# A nanobody against an anti-sigma factor antagonist

The surface this nanobody covers on the anti-sigma factor antagonist of a Phycisphaerae bacterium is largely helical. Leucines and isoleucines lie among polar and charged residues, and neighbouring loops complete the site.

Target sequence: MTKMLQVDEVGGVIEVGFLEKNILDESNIQQVGEELNAAVEGKPTPQLILDFGNVEHLSSAALGILITMNNRVKDVGGKMCLANIRPQIFEIFKITKLDRIFTVHETAKAAREDLN

Starting nanobody: QVQLAESGGGLVQAGGSLRLSCAASGRLSSFLQMGWFRQAPGKERDFVAGIIIVIGETYYADSVKGRFTITRDNYKNTLYLQMDSLKPEDTAVYYCKGLKWDAYGGEKYDVWGQGTLVTVSS

Modelled complex:
């Protein structure tokens, strides 16, 4: 399985970047979900930033994975932020009203500040 | 290209009920939104009911609130419109619509079914 995410932990915050520009096919979407689950495994109240800066194309099928992770983190008292979403990709979030559900920042720096 | 096919239309007396079906040739999760529209002879195509697929939020035109219900079956990849307390003014061709996003081109586009006729008699 191709690794899809770069996961780093700094100061108790889990920062996740995407290694692929295109999050489109079912196997890649499934792999993203598995790697996100692994990143928060064993964390009692995960603080998570998903940095979309490298993501050029995102299919609507990937949105379910993001919702599932957001709910999992929230259910244990953690927080998940999204950052660096390109405007054309953010339009999907607006159309699906996910901009009301996710915490979204323009930059990873702003997301880190929100988590502290 | 995903196709939509409506069924379930017919003739029904005022006060009656019908359930329309919209079968998709692919997964419903590939749509951002889906909905039902209707067109009476000589009129524009009007919105009836919609659903935001990923969150399941439904919304309705004022003229059908409390009488119509949009639902779905993800296993059958089928959208439904339950129509209760039908009135003669509900007579129209009913269309299923799906809104898709072209992930490569960054464009939204609509997928329409061919329509199913509902006639409500007095």
């Amino acid at each position: 399985m191709t690794k899809m995410l770069q996961v780093d932990e700094v100061g108790g915050v889990i920062e996740v970047g995407f290694l692929e520009k295109n999050i489109l096919d079912e196997s890649n979407i499934q792999q993203v979900g598995e790697e996100l689950n692994a990143a928060v495994e064993g964390k009692p109240t995960p603080q998570l930033i998903l940095d979309f800066g490298n993501v050029e194309h995102l299919s609507s099928a990937a949105l379910g994975i993001l919702i599932t992770m957001n709910n999992r983190v929230k259910d244990v008292g953690g927080k998940m932020c999204l950052a660096n979403i390109r405007p054309q990709i953010f339009e999907i979030f607006k159309i699906t009203k996910l901009d009301r559900i996710f915490t979204v920042h323009e930059t990873a720096k702003a997301a880190r500040e929100d988590l502290n | 290209q995903v196709q939509l096919a409506e069924s379930g239309g017919g003739l029904v007396q005022a006060g009656g009920s019908l359930r329309l079906s919209c079968a998709a040739s692919g997964r419903l999760s590939s749509f951002l939104q889906m909905g039902w529209f209707r067109q009476a002879p000589g009129k524009e195509r009007d919105f009836v009911a919609g659903i935001i697929i990923v969150i399941g939020e439904t919304y309705y035109a004022d003229s059908v609130k409390g009488r119509f219900t949009i639902t779905r079956d993800n296993y059958k990849n089928t959208l439904y419109l339950q129509m209760d307390s039908l009135k003669p003014e509900d007579t129209a061709v009913y269309y299923c619509k799906g809104l898709k996003w072209d992930a490569y081109g960054g464009e939204k586009y609509d997928v329409w079914g061919q329509g199913t006729l509902v006639t409500v008699s007095s």

All structures and binding outcomes here are computational estimates, and none has been measured. Residues are numbered sequentially along each chain, not by an antibody scheme. Each variant is compared with its parent, the best design so far.

## I52V

With I52V, predicted affinity is much lower. In the parent, Ile52 of CDR2 rests against target Thr96 and Lys97, whereas the variant cannot be placed reliably. Valine is only one carbon smaller, which suggests a close fit here.

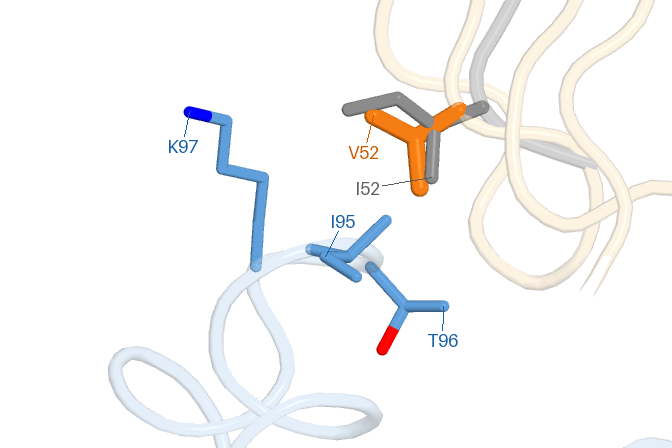
I52V beside target Ile95, Thr96 and Lys97, with the old side chain gray, the new one orange and the target's residues blue. The close-ups each come from a single predicted structure, whose polar contacts are dashed; only those that persist from model to model count as bonds in the text.

## Y104D

Y104D is predicted to be neutral and is not kept. Tyr104 of CDR3 lies against target Leu24, while aspartate only grazes Leu24 and His57. Binder Ser29 and Ser30 also lose their backbone hydrogen bonds to target Ser60, so neither these bonds nor the ring seems essential.

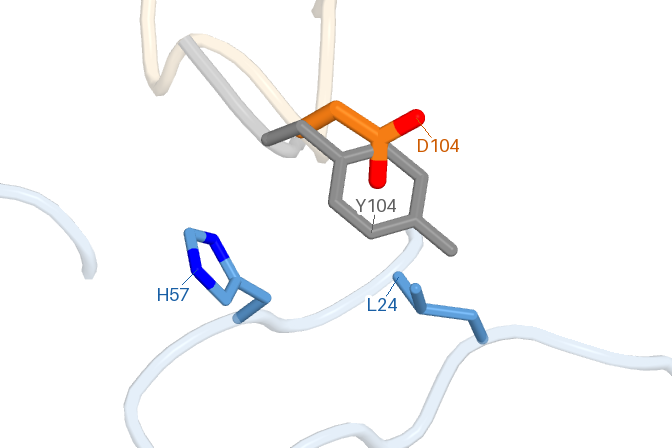
Y104D with target Leu24 and His57.

## G56S

G56S leaves predicted affinity about the same, and the parent stays. Neither glycine nor serine at this CDR2 position makes a lasting contact with the target.

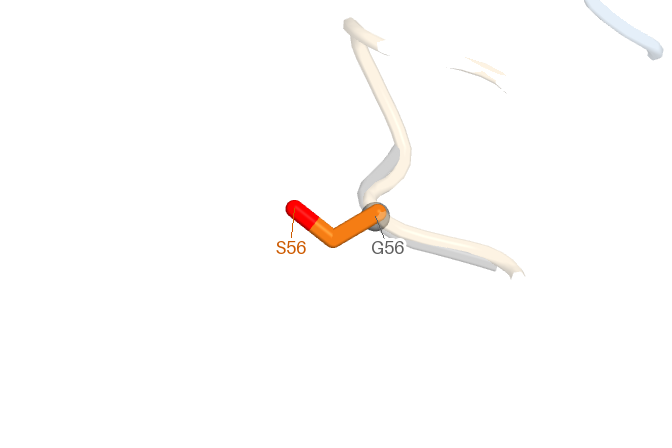
G56S, with no target residue close enough to draw.

## K108I

The K108I variant is a poorer predicted binder. Lys108 of CDR3 leans on target Ile95, but isoleucine only brushes Ile92 and Ile95, and binder Ser29 loses its hydrogen bond to target Ser60. The shorter, branched side chain may lack the necessary reach.

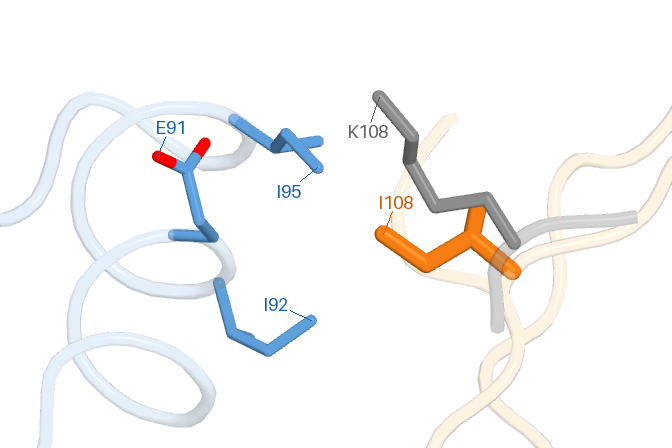
K108I with target Glu91, Ile92 and Ile95.

## I55F

I55F is predicted to be strongly deleterious. Ile55 of CDR2 lightly touches target Ile67, Thr96, Lys97, Leu98 and Ile101, and phenylalanine yields no dependable model of the complex. Light contact need not mean spare room, and the ring may not fit.

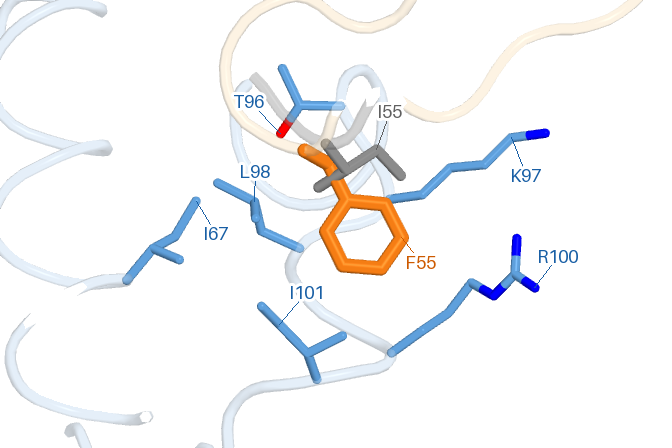
I55F among target Ile67, Thr96, Lys97, Leu98, Arg100 and Ile101.

## L32F

Predicted affinity is far lower with L32F. Leu32 of CDR1 nestles against target Ile92, Ile95 and Thr96, while the variant's binding mode is uncertain. Both side chains are hydrophobic, so size or shape is the likely difficulty.

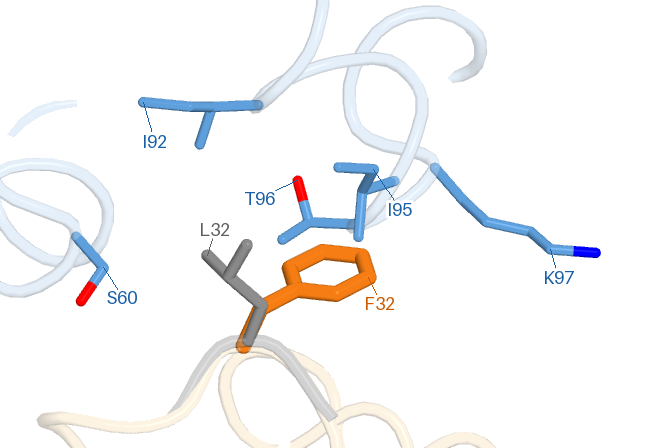
L32F laid onto the parent's pose, with target Ser60, Ile92, Ile95, Thr96 and Lys97.

## E57T

E57T makes a much poorer predicted binder. Glu57 of CDR2 forms salt bridges with target Lys97 and Arg100. Short, uncharged threonine cannot replace them, which may explain why no convincing complex emerges.

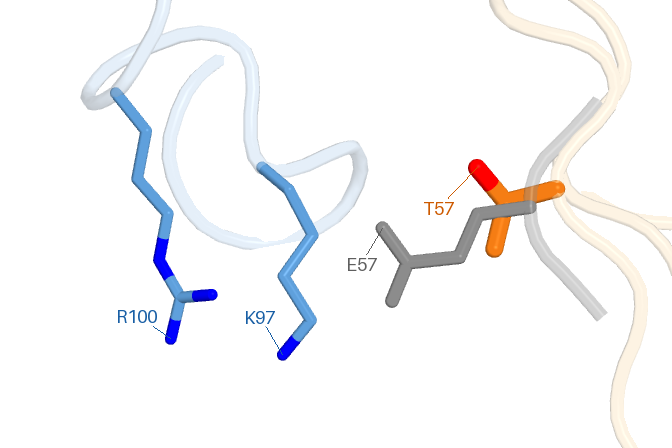
E57T with target Lys97 and Arg100.

## Q33E

For Q33E, predicted affinity is sharply lower. Gln33 of CDR1 hydrogen-bonds to the backbone of target Ile95, and the variant has no well-defined placement. Glutamate has a similar shape but cannot ordinarily donate a hydrogen bond, and its charge would probably sit badly beside a backbone carbonyl.

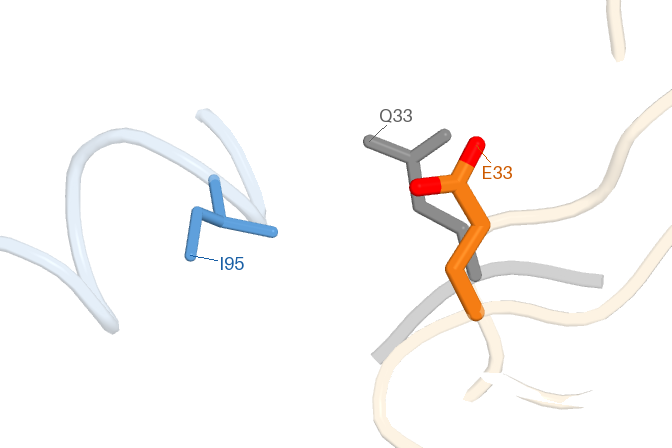
Q33E with target Ile95.

## L99W

The L99W mutation is predicted to be highly deleterious. Leu99 of CDR3 just reaches target Ile95, and with tryptophan the complex is not modelled reliably. So slight a contact hardly explains the loss, though the bulky indole might displace neighbouring binder residues.

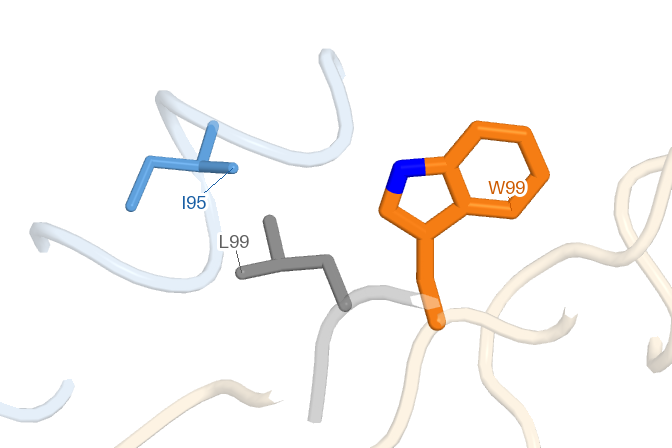
L99W with target Ile95.

## F31W

F31W lowers predicted affinity. Either ring at this CDR1 position only skims target Ser60. Elsewhere, binder Leu32 loses its packing against target Ile95, while binder Trp101 and Lys108 gain contacts with target Ser59 and Ile92, respectively. The exchange appears unfavorable overall.

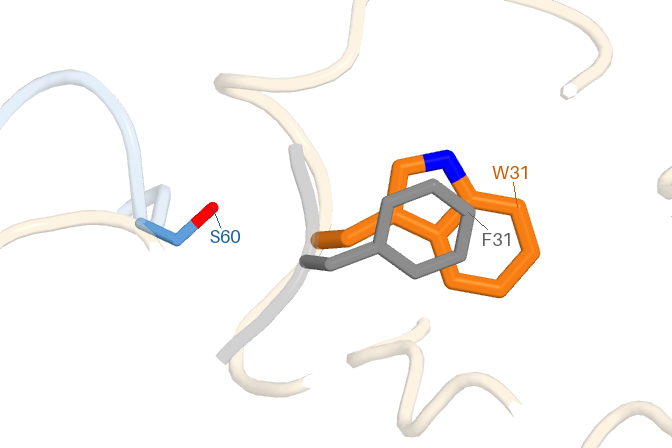
F31W with target Ser60.

## K108M

K108M gives a far poorer predicted binder. The parent's Lys108 contacts target Ile95, but the methionine variant finds no trustworthy pose. Methionine is nearly as long as lysine, so reach cannot be the whole story, and the contacts leave this large loss unexplained.

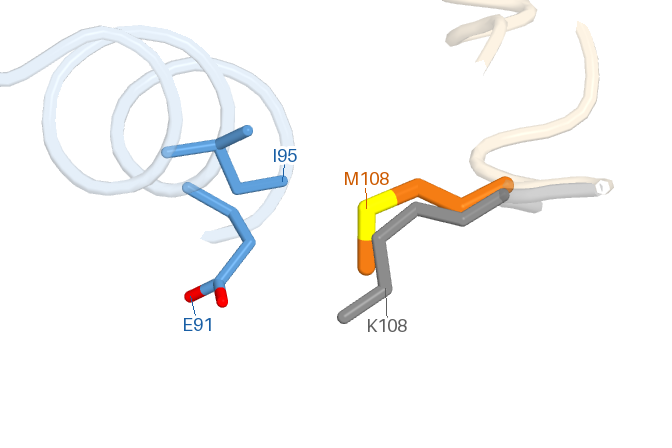
K108M laid onto the parent's pose, with target Glu91 and Ile95.

## I52S

I52S is predicted to be severely deleterious. Small, polar serine offers little to replace the packing of binder Ile52 against target Thr96 and Lys97, and the complex becomes uncertain. Together with I52V, this suggests that the site needs isoleucine's full nonpolar bulk.

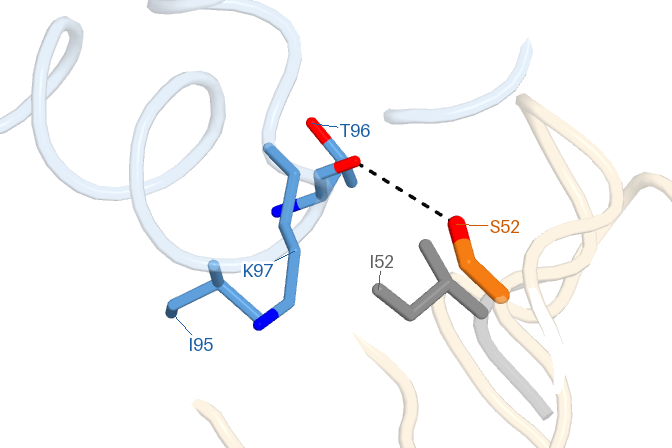
I52S with target Ile95, Thr96 and Lys97.

## W101N

Predicted affinity is essentially unchanged by W101N, which is not carried forward. Trp101 of CDR3 lies against target Gln88 and Ile92. Asparagine keeps the Ile92 contact and hydrogen-bonds to the backbone of target Leu58 and Ser60.

CDR1 adjusts too: Phe31 replaces Ser30 in bonding to target Ser60, Leu32 trades target Ile95 for Ser60, and Gln33 settles against Ile95. The new contacts may offset the missing ring.

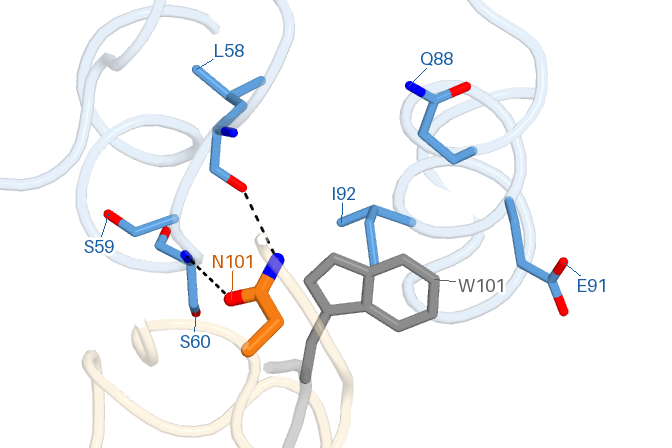
W101N with target Leu58, Ser59, Ser60, Gln88, Glu91 and Ile92.

## E57D

With E57D, predicted affinity is much lower. Aspartate retains the charge with which binder Glu57 pairs with target Lys97 and Arg100, yet the variant cannot be positioned with confidence. Aspartate and threonine are both shorter than glutamate, so the charge probably has to be delivered at the proper distance.

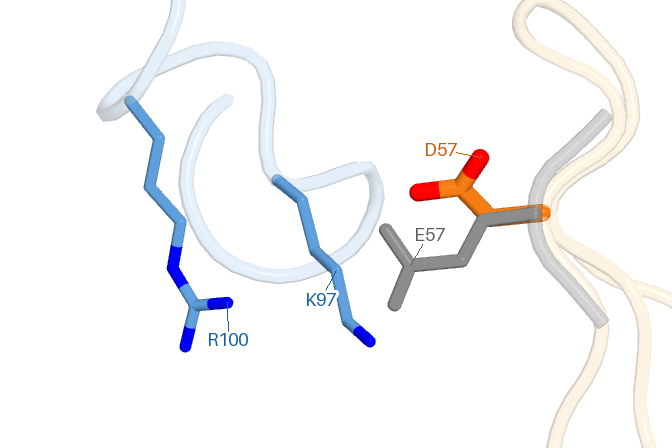
E57D with target Lys97 and Arg100.

## T58P

The T58P variant is a much poorer predicted binder. Thr58 of CDR2 has no persistent target contact, so lost contacts do not explain the variant's unreliable pose. Proline restricts the backbone and removes an amide hydrogen, which could distort the segment carrying binder Glu57.

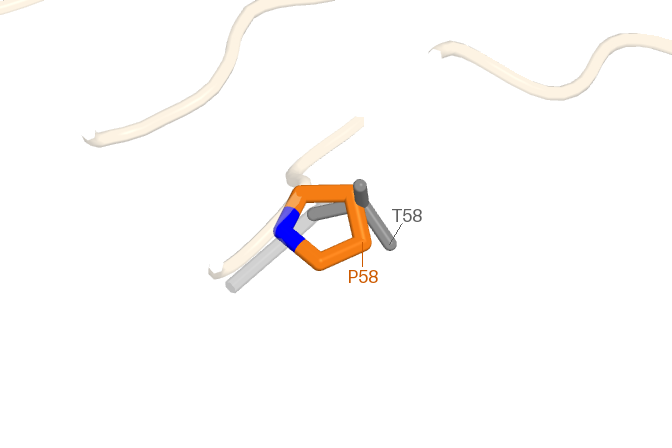
T58P, with no target residue close enough to draw.

## K108F

K108F is predicted to be beneficial, and this variant replaces the starting design as parent. Where binder Lys108 meets target Ile95, phenylalanine spans Glu91, Ile92 and Ile95. Given the results with isoleucine and methionine, the broad, flat ring seems to matter more than hydrophobicity alone.

Binder Leu32 and Leu99 gain packing against target Ser60 and Ile95, respectively, and binder Trp101 hydrogen-bonds to the backbone of target Leu58. Binder Ser29 and Ser30 lose their bonds to target Ser60, and binder Val54 leaves target Leu63.

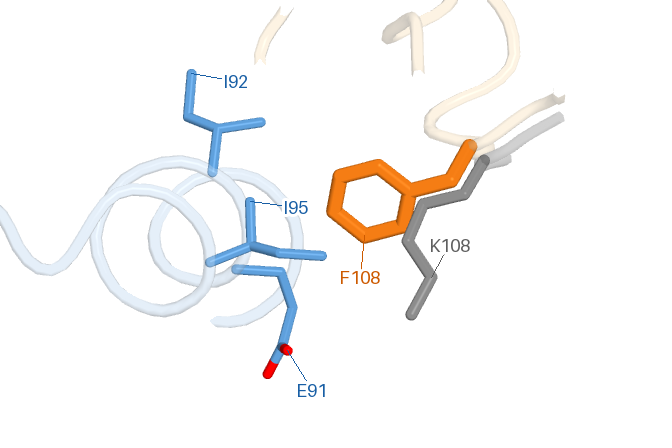
K108F with target Glu91, Ile92 and Ile95.

## G106L

Predicted affinity is higher with G106L, which is kept alongside K108F. Gly106 of CDR3 makes a backbone hydrogen bond to target Gln88, whereas leucine packs against His57 and Gln88. Binder Trp101 exchanges its contact with target Gln88 for one with Ser60. Leucine probably helps by covering surface that glycine leaves open, since even polar residues offer ring faces and methylene groups for packing.

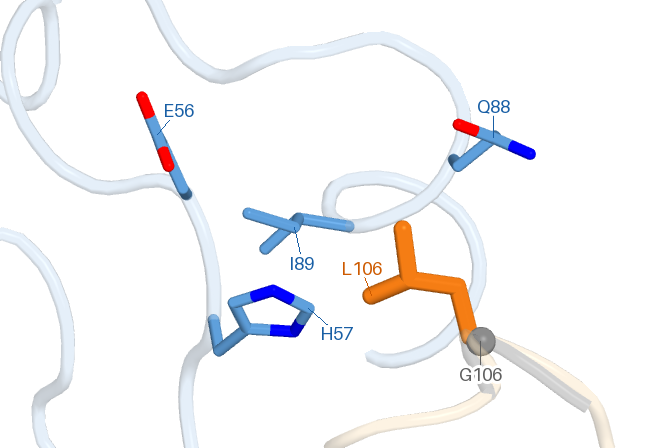
G106L with target Glu56, His57, Gln88 and Ile89.

## K108F+G106L

The best design overall is K108F+G106L, a far better predicted binder than the starting nanobody, with a confidently modelled interface.

Final sequence: QVQLAESGGGLVQAGGSLRLSCAASGRLSSFLQMGWFRQAPGKERDFVAGIIIVIGETYYADSVKGRFTITRDNYKNTLYLQMDSLKPEDTAVYYCKGLKWDAYGLEFYDVWGQGTLVTVSS

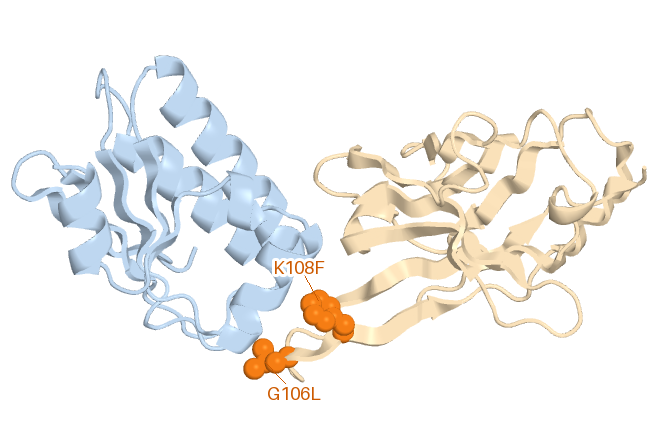
The final complex, with the target pale blue, the binder pale orange and the side chains of K108F+G106L as orange spheres.

## What this target wants from a binder

The predictions favor a close fit around the target stretch from Ile92 to Lys97. On the binder, this means aliphatic side chains of particular size at Leu32 and Ile52, a neutral hydrogen-bond donor at Gln33, and a long acidic side chain at Glu57 to reach target Lys97. In CDR3, they favor an aromatic ring at position 108 over target Glu91, Ile92 and Ile95, and leucine at 106 against target His57 and Gln88.

Binder positions 56, 101 and 104 each tolerate the one replacement tried in the starting design. Elsewhere in the binder, the predictions argue against shortening Ile52 or Glu57, charging Gln33, placing isoleucine or methionine at 108, introducing proline at 58, or putting larger aromatic side chains at 31, 32, 55 or 99.